The target is a chorismate mutase from Streptomyces: MTTTTTATPATTATDRPAERTGARTPEAAELIGGARERIDALDDRIIGLVQERIAVSAVIQEARISSGGRRVNLSREMEILSHYRDALGAPGTSLAMTLLELSRGRV

Our starting binder is a nanobody, numbered sequentially rather than by an antibody scheme: QLQLVESGGGLVQAGGSLRLSCTASGSTDDMGWFRQGPGKEREFVASIDDDGSETYYVDSVKGRFTISRDNAKNTLYLQMNSLKSEDTAVYYCAASAPDDFFAFAHWGKGTRVTVSS

In silico complex, binder last:
């Protein structure tokens, strides 16, 4: 559908799928739609892994506190920051800090 | 309500030195320095544990920067020697209070360091 690049919401039903995807052909629109479904599935898995990480971190924090230790272990947090930075660069450091912040006990 | 106030930033020639300070409004456990250069992501610089026995540095500053603390004054320091133009950034102090769950839960407003060539 090479003619759908300027379609508006008031156009025919056949123009709406192209407008949703931004694709200029039916083949591109179908490809993008499929890729979006895969991205959504990946995001669900990422969210689930983050939630599991939070739960595991809570177990570790409780063990530390129960033994008389502190909630935070600087050595371990530095290892985590380094790991994410090495894998993902500077944005990886920001991601790791967000994951550590999400692991604040009562989340 | 832990508050952190940085000072000591300024304009300095490449090869020069600066000492940054960060005064905390109360007791702190872990403390550290981060920096953000123009158009860059915030990056880790150095950190120090509660009694100063453990220190950590990003590779690019090892041998040039020294982190230290004076717990009697609730103050964190960063001695920056052999400064390079790539060290130009806003430097932020970060810390945890004893009941925090994250080493860098509190942040200052930053102090600007400009290294001219």
């Amino acid at each position: 559908m090479t003619t759908t690049t300027t379609a508006t919401p008031a156009t025919t039903a056949t123009d709406r799928p192209a407008e949703r995807t931004g694709a200029r052909t039916p083949e591109a629109a179908e490809l993008i739609g499929g890729a979006r479904e895969r991205i959504d599935a990946l995001d669900d898995r990422i969210i689930g892994l983050v939630q599991e990480r939070i739960a595991v971190s809570a177990v570790i924090q409780e063990a530390r506190i129960s033994s008389g230790g502190r909630r935070v272990n600087l050595s371990r947090e530095m290892e985590i920051l380094s790991h994410y930075r090495d894998a993902l660069g500077a944005p990886g450091t920001s991601l790791a800090m967000t994951l550590l912040e999400l692991s604040r006990g009562r989340v | 309500q832990l508050q952190l106030v940085e000072s000591g930033g300024g304009l300095v020639q490449a090869g020069g030195s600066l000492r940054l300070s960060c005064t905390a409004s109360g007791s702190t456990d872990d403390m550290g320095w981060f920096r953000q250069g123009p158009g860059k992501e915030r990056e880790f610089v150095a950190s120090i544990d509660d009694d100063g026995s453990e220190t950590y540095y990003v590779d690019s500053v090892k041998g040039r920067f020294t982190i230290s603390r004076d717990n009697a004054k609730n103050t964190l320091y960063l001695q920056m020697n052999s400064l390079k133009s790539e060290d130009t950034a806003v430097y932020y102090c970060a810390a945890s209070a004893p009941d925090d769950f994250f080493a860098f839960a509190h942040w200052g407003k930053g102090t600007r360091v400009t290294v001219s060539s």

The site is largely helical. The target offers hydrophobic side chains at Leu74, Met78 and Met97, charges at Glu77, Glu101 and Arg104, and a loop carrying Arg70, Arg71 and Val72. Every structure and outcome here is computed, and nothing has been measured. We build each candidate from the best design so far, the reference, and compare the two.

## Candidate 1

We begin with valine in place of Asp30, which pairs with target Arg70 and touches Leu74, and tyrosine in place of Phe102, which lies against target Met97, Leu100 and Glu101. The modelled interface improves, and both mutations are kept. Val30 meets target Val72 and Leu74, while Tyr102 contacts target Glu101 and Arg104. Added hydrophobic contact may help, as may a hydroxyl among charged neighbors, but we cannot separate the two.

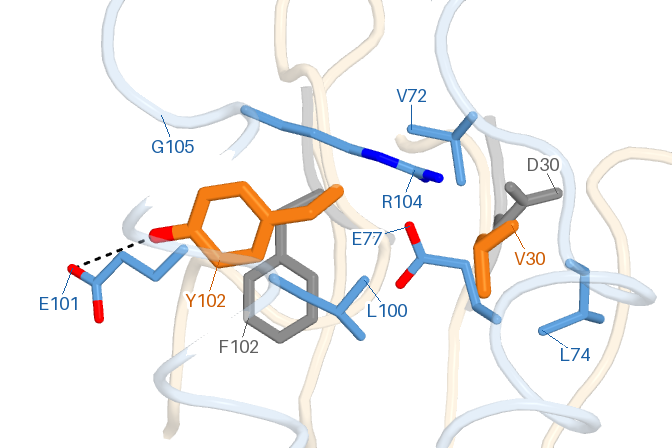
Tyrosine in place of Phe102 and valine in place of Asp30, with old side chains gray, new ones orange, and target residues including Leu74 and Glu101 blue. Each close-up shows one of several predicted models, with close polar atoms joined by dashes; the text follows the consensus of the predictions, so the two can differ.

## Candidate 2

Next come leucine in place of Tyr56, tryptophan in place of Asp99 and glutamate in place of Phe101. Tyr56 covers target Leu74, Ser75 and Met78, Asp99 grazes target Arg71, and Phe101 nestles among target Gln61, Ile65, Arg71, Arg104 and Val107. Predicted binding is far weaker, with no reliable placement of the binder. Losing the aromatic rings is a plausible cause.

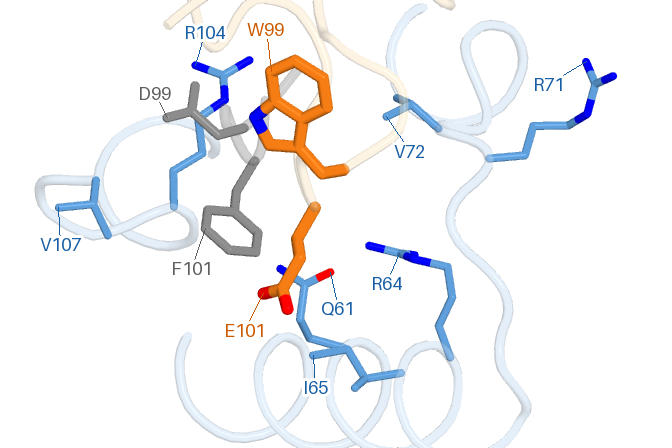
Glutamate in place of Phe101 and tryptophan in place of Asp99, with target Ile65, Arg71 and Arg104.

## Candidate 3

Now take phenylalanine in place of Val30, lysine in place of Thr55 and phenylalanine in place of Tyr102. Val30 touches target Val72 and Leu74, Thr55 has no lasting partner, and Tyr102 meets target Glu101 and Arg104. This candidate is far inferior by the score. Its geometry is too uncertain to read, though a ring may crowd position 30.

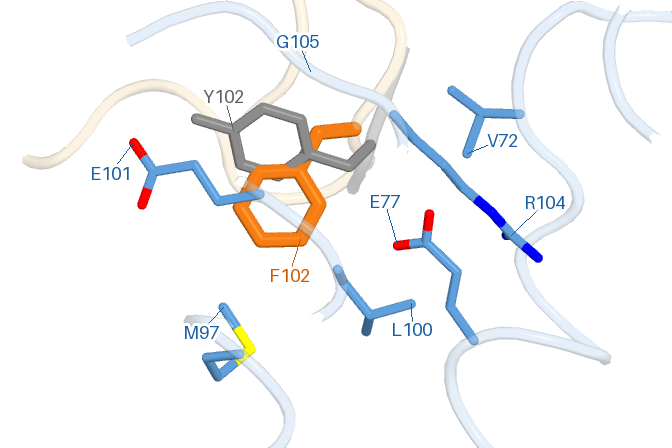
Phenylalanine in place of Tyr102, with target Glu101 and Arg104.

## Candidate 4

Phenylalanine in place of Tyr102, beside target Glu101 and Arg104, now accompanies leucine in place of Phe104, which only brushes target Leu81. The pair is predicted to destabilize the complex greatly. No convincing arrangement emerges, so contacts cannot tell us why.

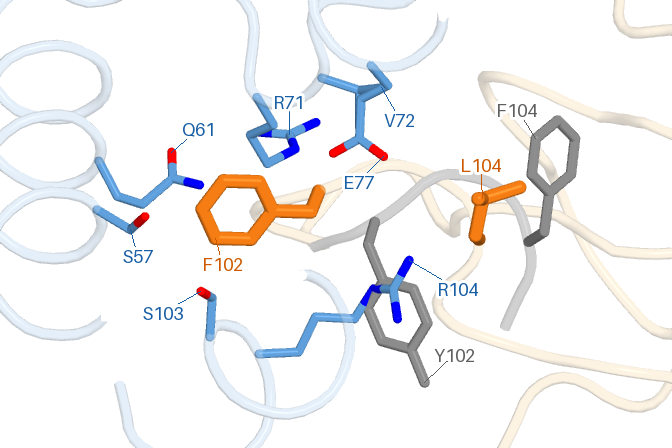
Phenylalanine in place of Tyr102 and leucine in place of Phe104, with target Glu77 and Arg104.

## Candidate 5

Here we have glutamate in place of Asp49, valine in place of Asp99 and lysine in place of Tyr102. Asp49 pairs with target Arg70, Asp99 skims target Arg71, and Tyr102 rests on target Glu101 and Arg104. The modelled interface deteriorates. Glu49 touches target Leu74, Val99 makes a backbone hydrogen bond to target Arg71, and Lys102 forms a salt bridge with target Glu101. These gains may not repay the lost ring and Arg70 pairing.

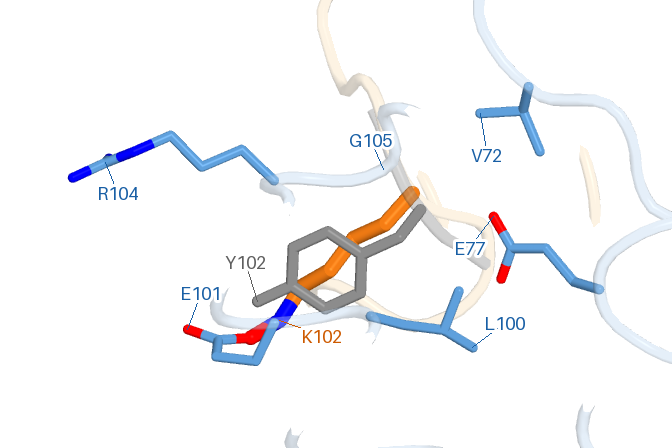
Lysine in place of Tyr102, with target Glu101 and Arg104.

## Candidate 6

Consider alanine in place of Val30, which contacts target Val72 and Leu74, with glycine in place of Ala97, which has no persistent target contact. This candidate is predicted to bind more tightly and becomes the reference. Ala30 retains target Leu74, and binder Pro98 gains a backbone hydrogen bond to target Arg71. Perhaps glycine lets the loop settle differently, although neither mutation is tested alone.

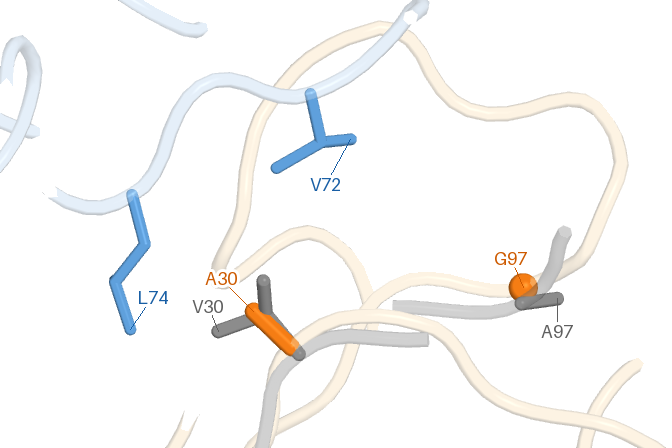
Alanine in place of Val30 and glycine in place of Ala97, with target Val72 and Leu74.

## Candidate 7

Methionine goes in place of Ser47, which touches target Leu74, and leucine in place of Phe101, which contacts target Gln61, Ile65, Arg71 and Arg104. Predicted binding is much weaker. Met47 adds target Met78, but Leu101 loses target Gln61 and Ile65, and binder Pro98 loses its hydrogen bond. Leucine may be too small to fill the ring's space.

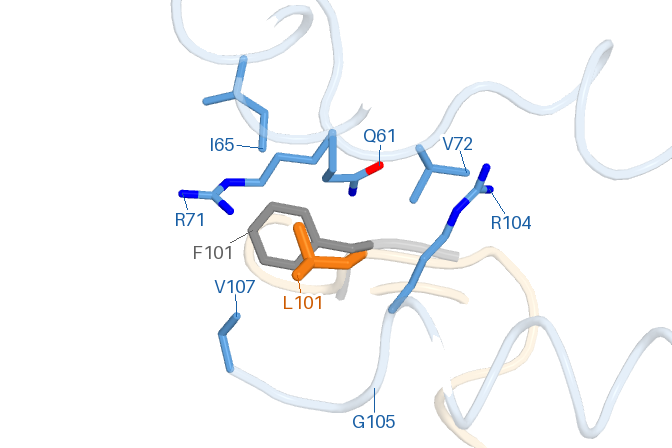
Leucine in place of Phe101, with target Gln61, Ile65, Arg71 and Arg104.

## Candidate 8

This one carries leucine in place of Asp29, phenylalanine in place of Ser47 and glutamate in place of Asp99. In the reference, these aspartates form salt bridges with target Arg70 and Arg71 respectively, and the serine sits against target Leu74. By the score, the result is far inferior, and the binder finds no dependable position. Crowding at 47 or a lost charge pair could be responsible.

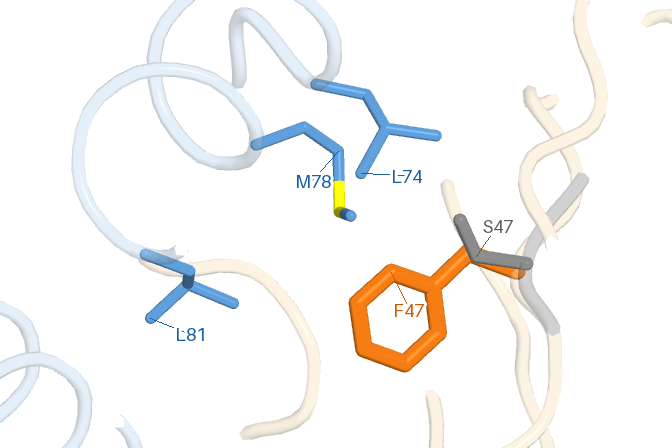
Phenylalanine in place of Ser47, with target Leu74, Met78 and Leu81.

## Candidate 9

We turn to alanine in place of Ser96, tyrosine in place of Asp99 and proline in place of Ala105. Ser96 grazes target Val72, Asp99 pairs with target Arg71, and Ala105 has no regular partner. Together the mutations are predicted to stabilize the complex, and all carry forward. Ala96 and Tyr99 hardly touch the target, while binder Phe104 gains target Met97. Proline might stiffen the loop, but the contacts explain little.

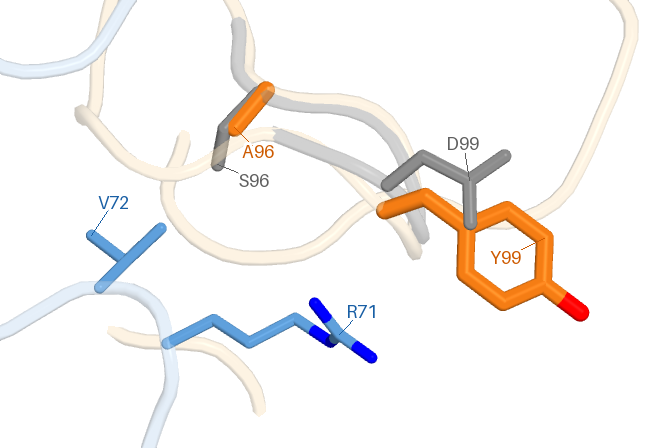
Tyrosine in place of Asp99 and alanine in place of Ser96, with target Arg71 and Val72.

## Candidate 10

What about phenylalanine in place of Tyr99, which brushes target Arg71, and lysine in place of Tyr102, which covers target Leu100, Glu101, Arg104 and Gly105? This candidate is predicted to bind more weakly. Phe99 stays peripheral, while Lys102 leaves target Glu101 and Gly105 and hydrogen bonds to target Gln61. A flexible chain seems a poor substitute for the flat ring.

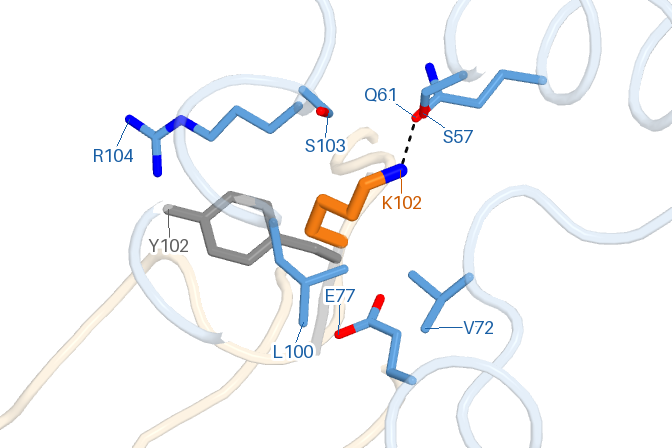
Lysine in place of Tyr102, with target Gln61, Glu77 and Arg104.

## Candidate 11

The same tyrosines, with the same contacts, change again: tryptophan in place of Tyr99 and glutamate in place of Tyr102. The result is inferior by the score. Trp99 leans on target Arg71, and Glu102 forms a salt bridge with target Arg104 but gives up the ring's other partners. Broad coverage appears to matter more here than charge pairing.

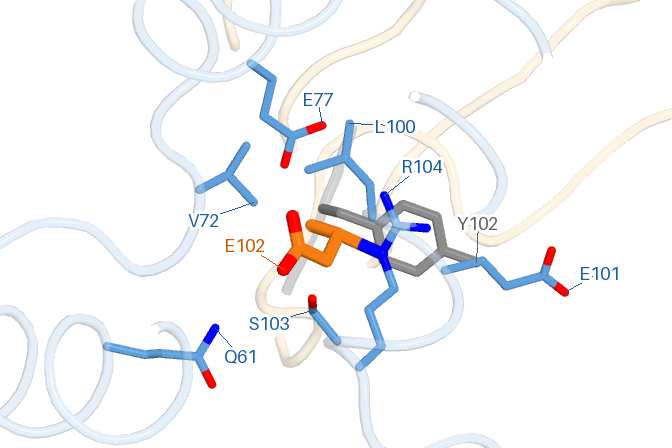
Glutamate in place of Tyr102, with target Leu100, Glu101 and Arg104.

## Candidate 12

Now we have proline in place of Ala30, histidine in place of Tyr99 and isoleucine in place of Phe101. Ala30 touches target Leu74, Tyr99 skims target Arg71, and Phe101 spans target Gln61, Ile65, Arg71 and Arg104. The modelled interface deteriorates sharply. Pro30 adds target Val72 and His99 stays marginal, but Ile101 keeps only target Arg104. That lost packing is the likeliest cause.

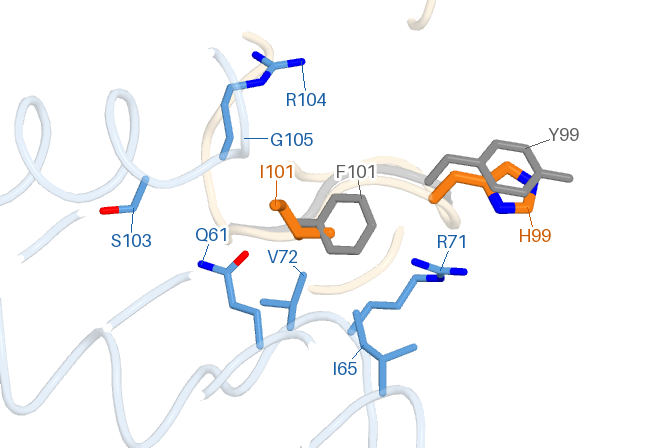
Isoleucine in place of Phe101 and histidine in place of Tyr99, with target Ile65, Arg71 and Arg104.

## Candidate 13

Take tryptophan in place of Asp50, which forms a salt bridge with target Arg70, and phenylalanine in place of Tyr102, which covers target Leu100, Glu101, Arg104 and Gly105. Predicted binding is essentially unchanged, and the reference stays. Trp50 lies against target Arg70, and Phe102 loses only target Gly105. Packing may replace the salt bridge, and the hydroxyl looks dispensable in this setting.

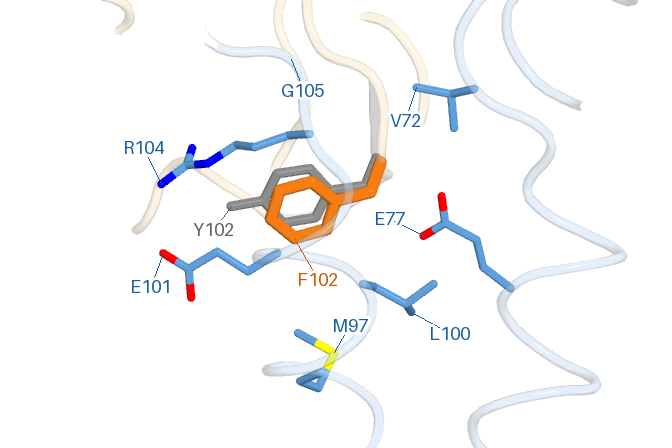
Phenylalanine in place of Tyr102, with target Leu100, Glu101, Arg104 and Gly105.

## Candidate 14

Serine comes in place of Tyr56, which rests on target Leu74, Ser75 and Met78, and arginine in place of Ala103, whose backbone hydrogen bonds to target Glu77. The pair is predicted to destabilize the complex severely, leaving no trustworthy bound structure. Serine may cover too little surface, or arginine may not fit where the backbone approaches so closely.

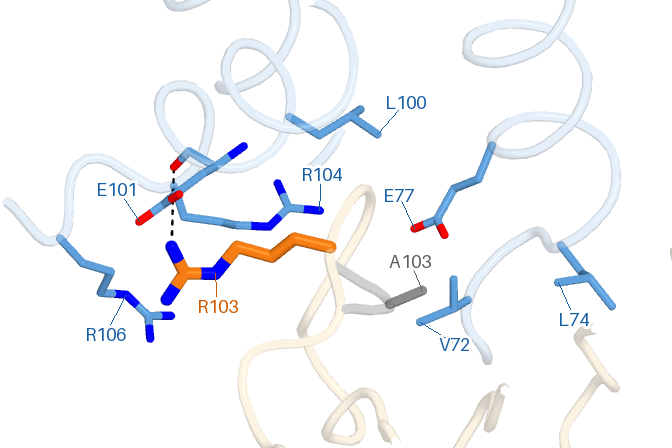
Arginine in place of Ala103, with target Leu74, Glu77 and Arg104.

## Candidate 15

Next are leucine in place of Tyr56, glutamate in place of Tyr99 and methionine in place of Phe101. Tyr56 spans target Leu74, Ser75 and Met78, Tyr99 grazes target Arg71, and Phe101 meets target Gln61, Ile65, Arg71 and Arg104. This candidate is predicted to bind far more weakly. Glu99 and Met101 keep their predecessors' partners, whereas Leu56 holds only target Met78. That points toward position 56, though methionine may also fit less snugly than a ring.

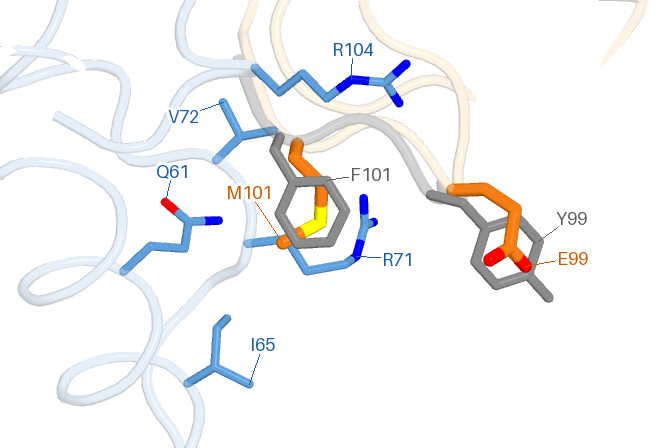
Methionine in place of Phe101 and glutamate in place of Tyr99, with target Gln61, Ile65 and Arg71.

## Candidate 16

Here the mutations are tyrosine in place of Ser47, serine in place of Tyr99 and asparagine in place of Phe104. Ser47 adjoins target Leu74, Tyr99 brushes target Arg71, and Phe104 contacts target Met78 and Met97. Predicted binding is far weaker, and the binder's placement is uncertain. Bulk at 47 could be at fault, as could a polar amide facing the methionines.

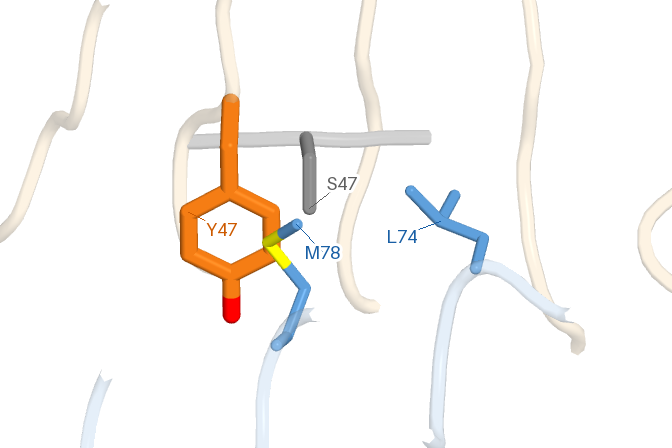
Tyrosine in place of Ser47, with target Leu74 and Met78.

## The design and its lessons

The best design overall is candidate 9: QLQLVESGGGLVQAGGSLRLSCTASGSTDAMGWFRQGPGKEREFVASIDDDGSETYYVDSVKGRFTISRDNAKNTLYLQMNSLKSEDTAVYYCAAAGPYDFYAFPHWGKGTRVTVSS

It differs from the start at Ala30, Ala96, Gly97, Tyr99, Tyr102 and Pro105. It is far superior to the start by the score, although confidence in its modelled interface is only moderate.

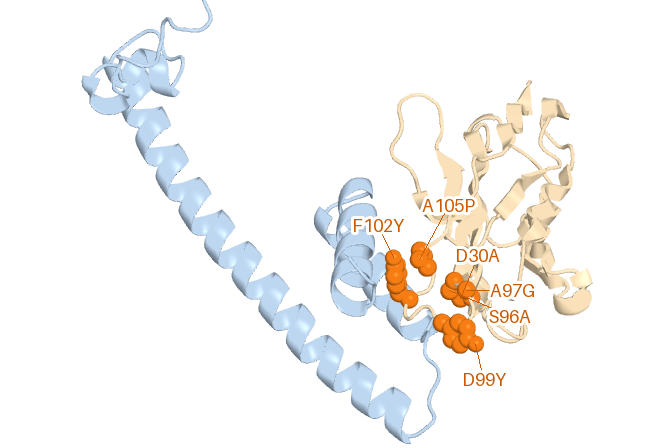
The whole final complex, with the target pale blue, the binder pale orange and side chains that differ from the start as orange spheres.

So what does this target want? The predictions favor aromatic coverage: binder Tyr56 over target Leu74, Ser75 and Met78; binder Phe101 among target Gln61, Ile65, Arg71 and Arg104; tyrosine or perhaps phenylalanine at 102 against target Leu100, Glu101 and Arg104; and binder Phe104 on target Met78 and Met97. They also favor small residues at 30 and 47 beside target Leu74, and alanine at 103, with its backbone bonded to target Glu77.

Because mutations always come in groups here, the cautions are inferences. The predictions argue against bulk at binder position 47, charge at 102, and trading away the rings at 56, 101 or 104, even for other hydrophobic side chains.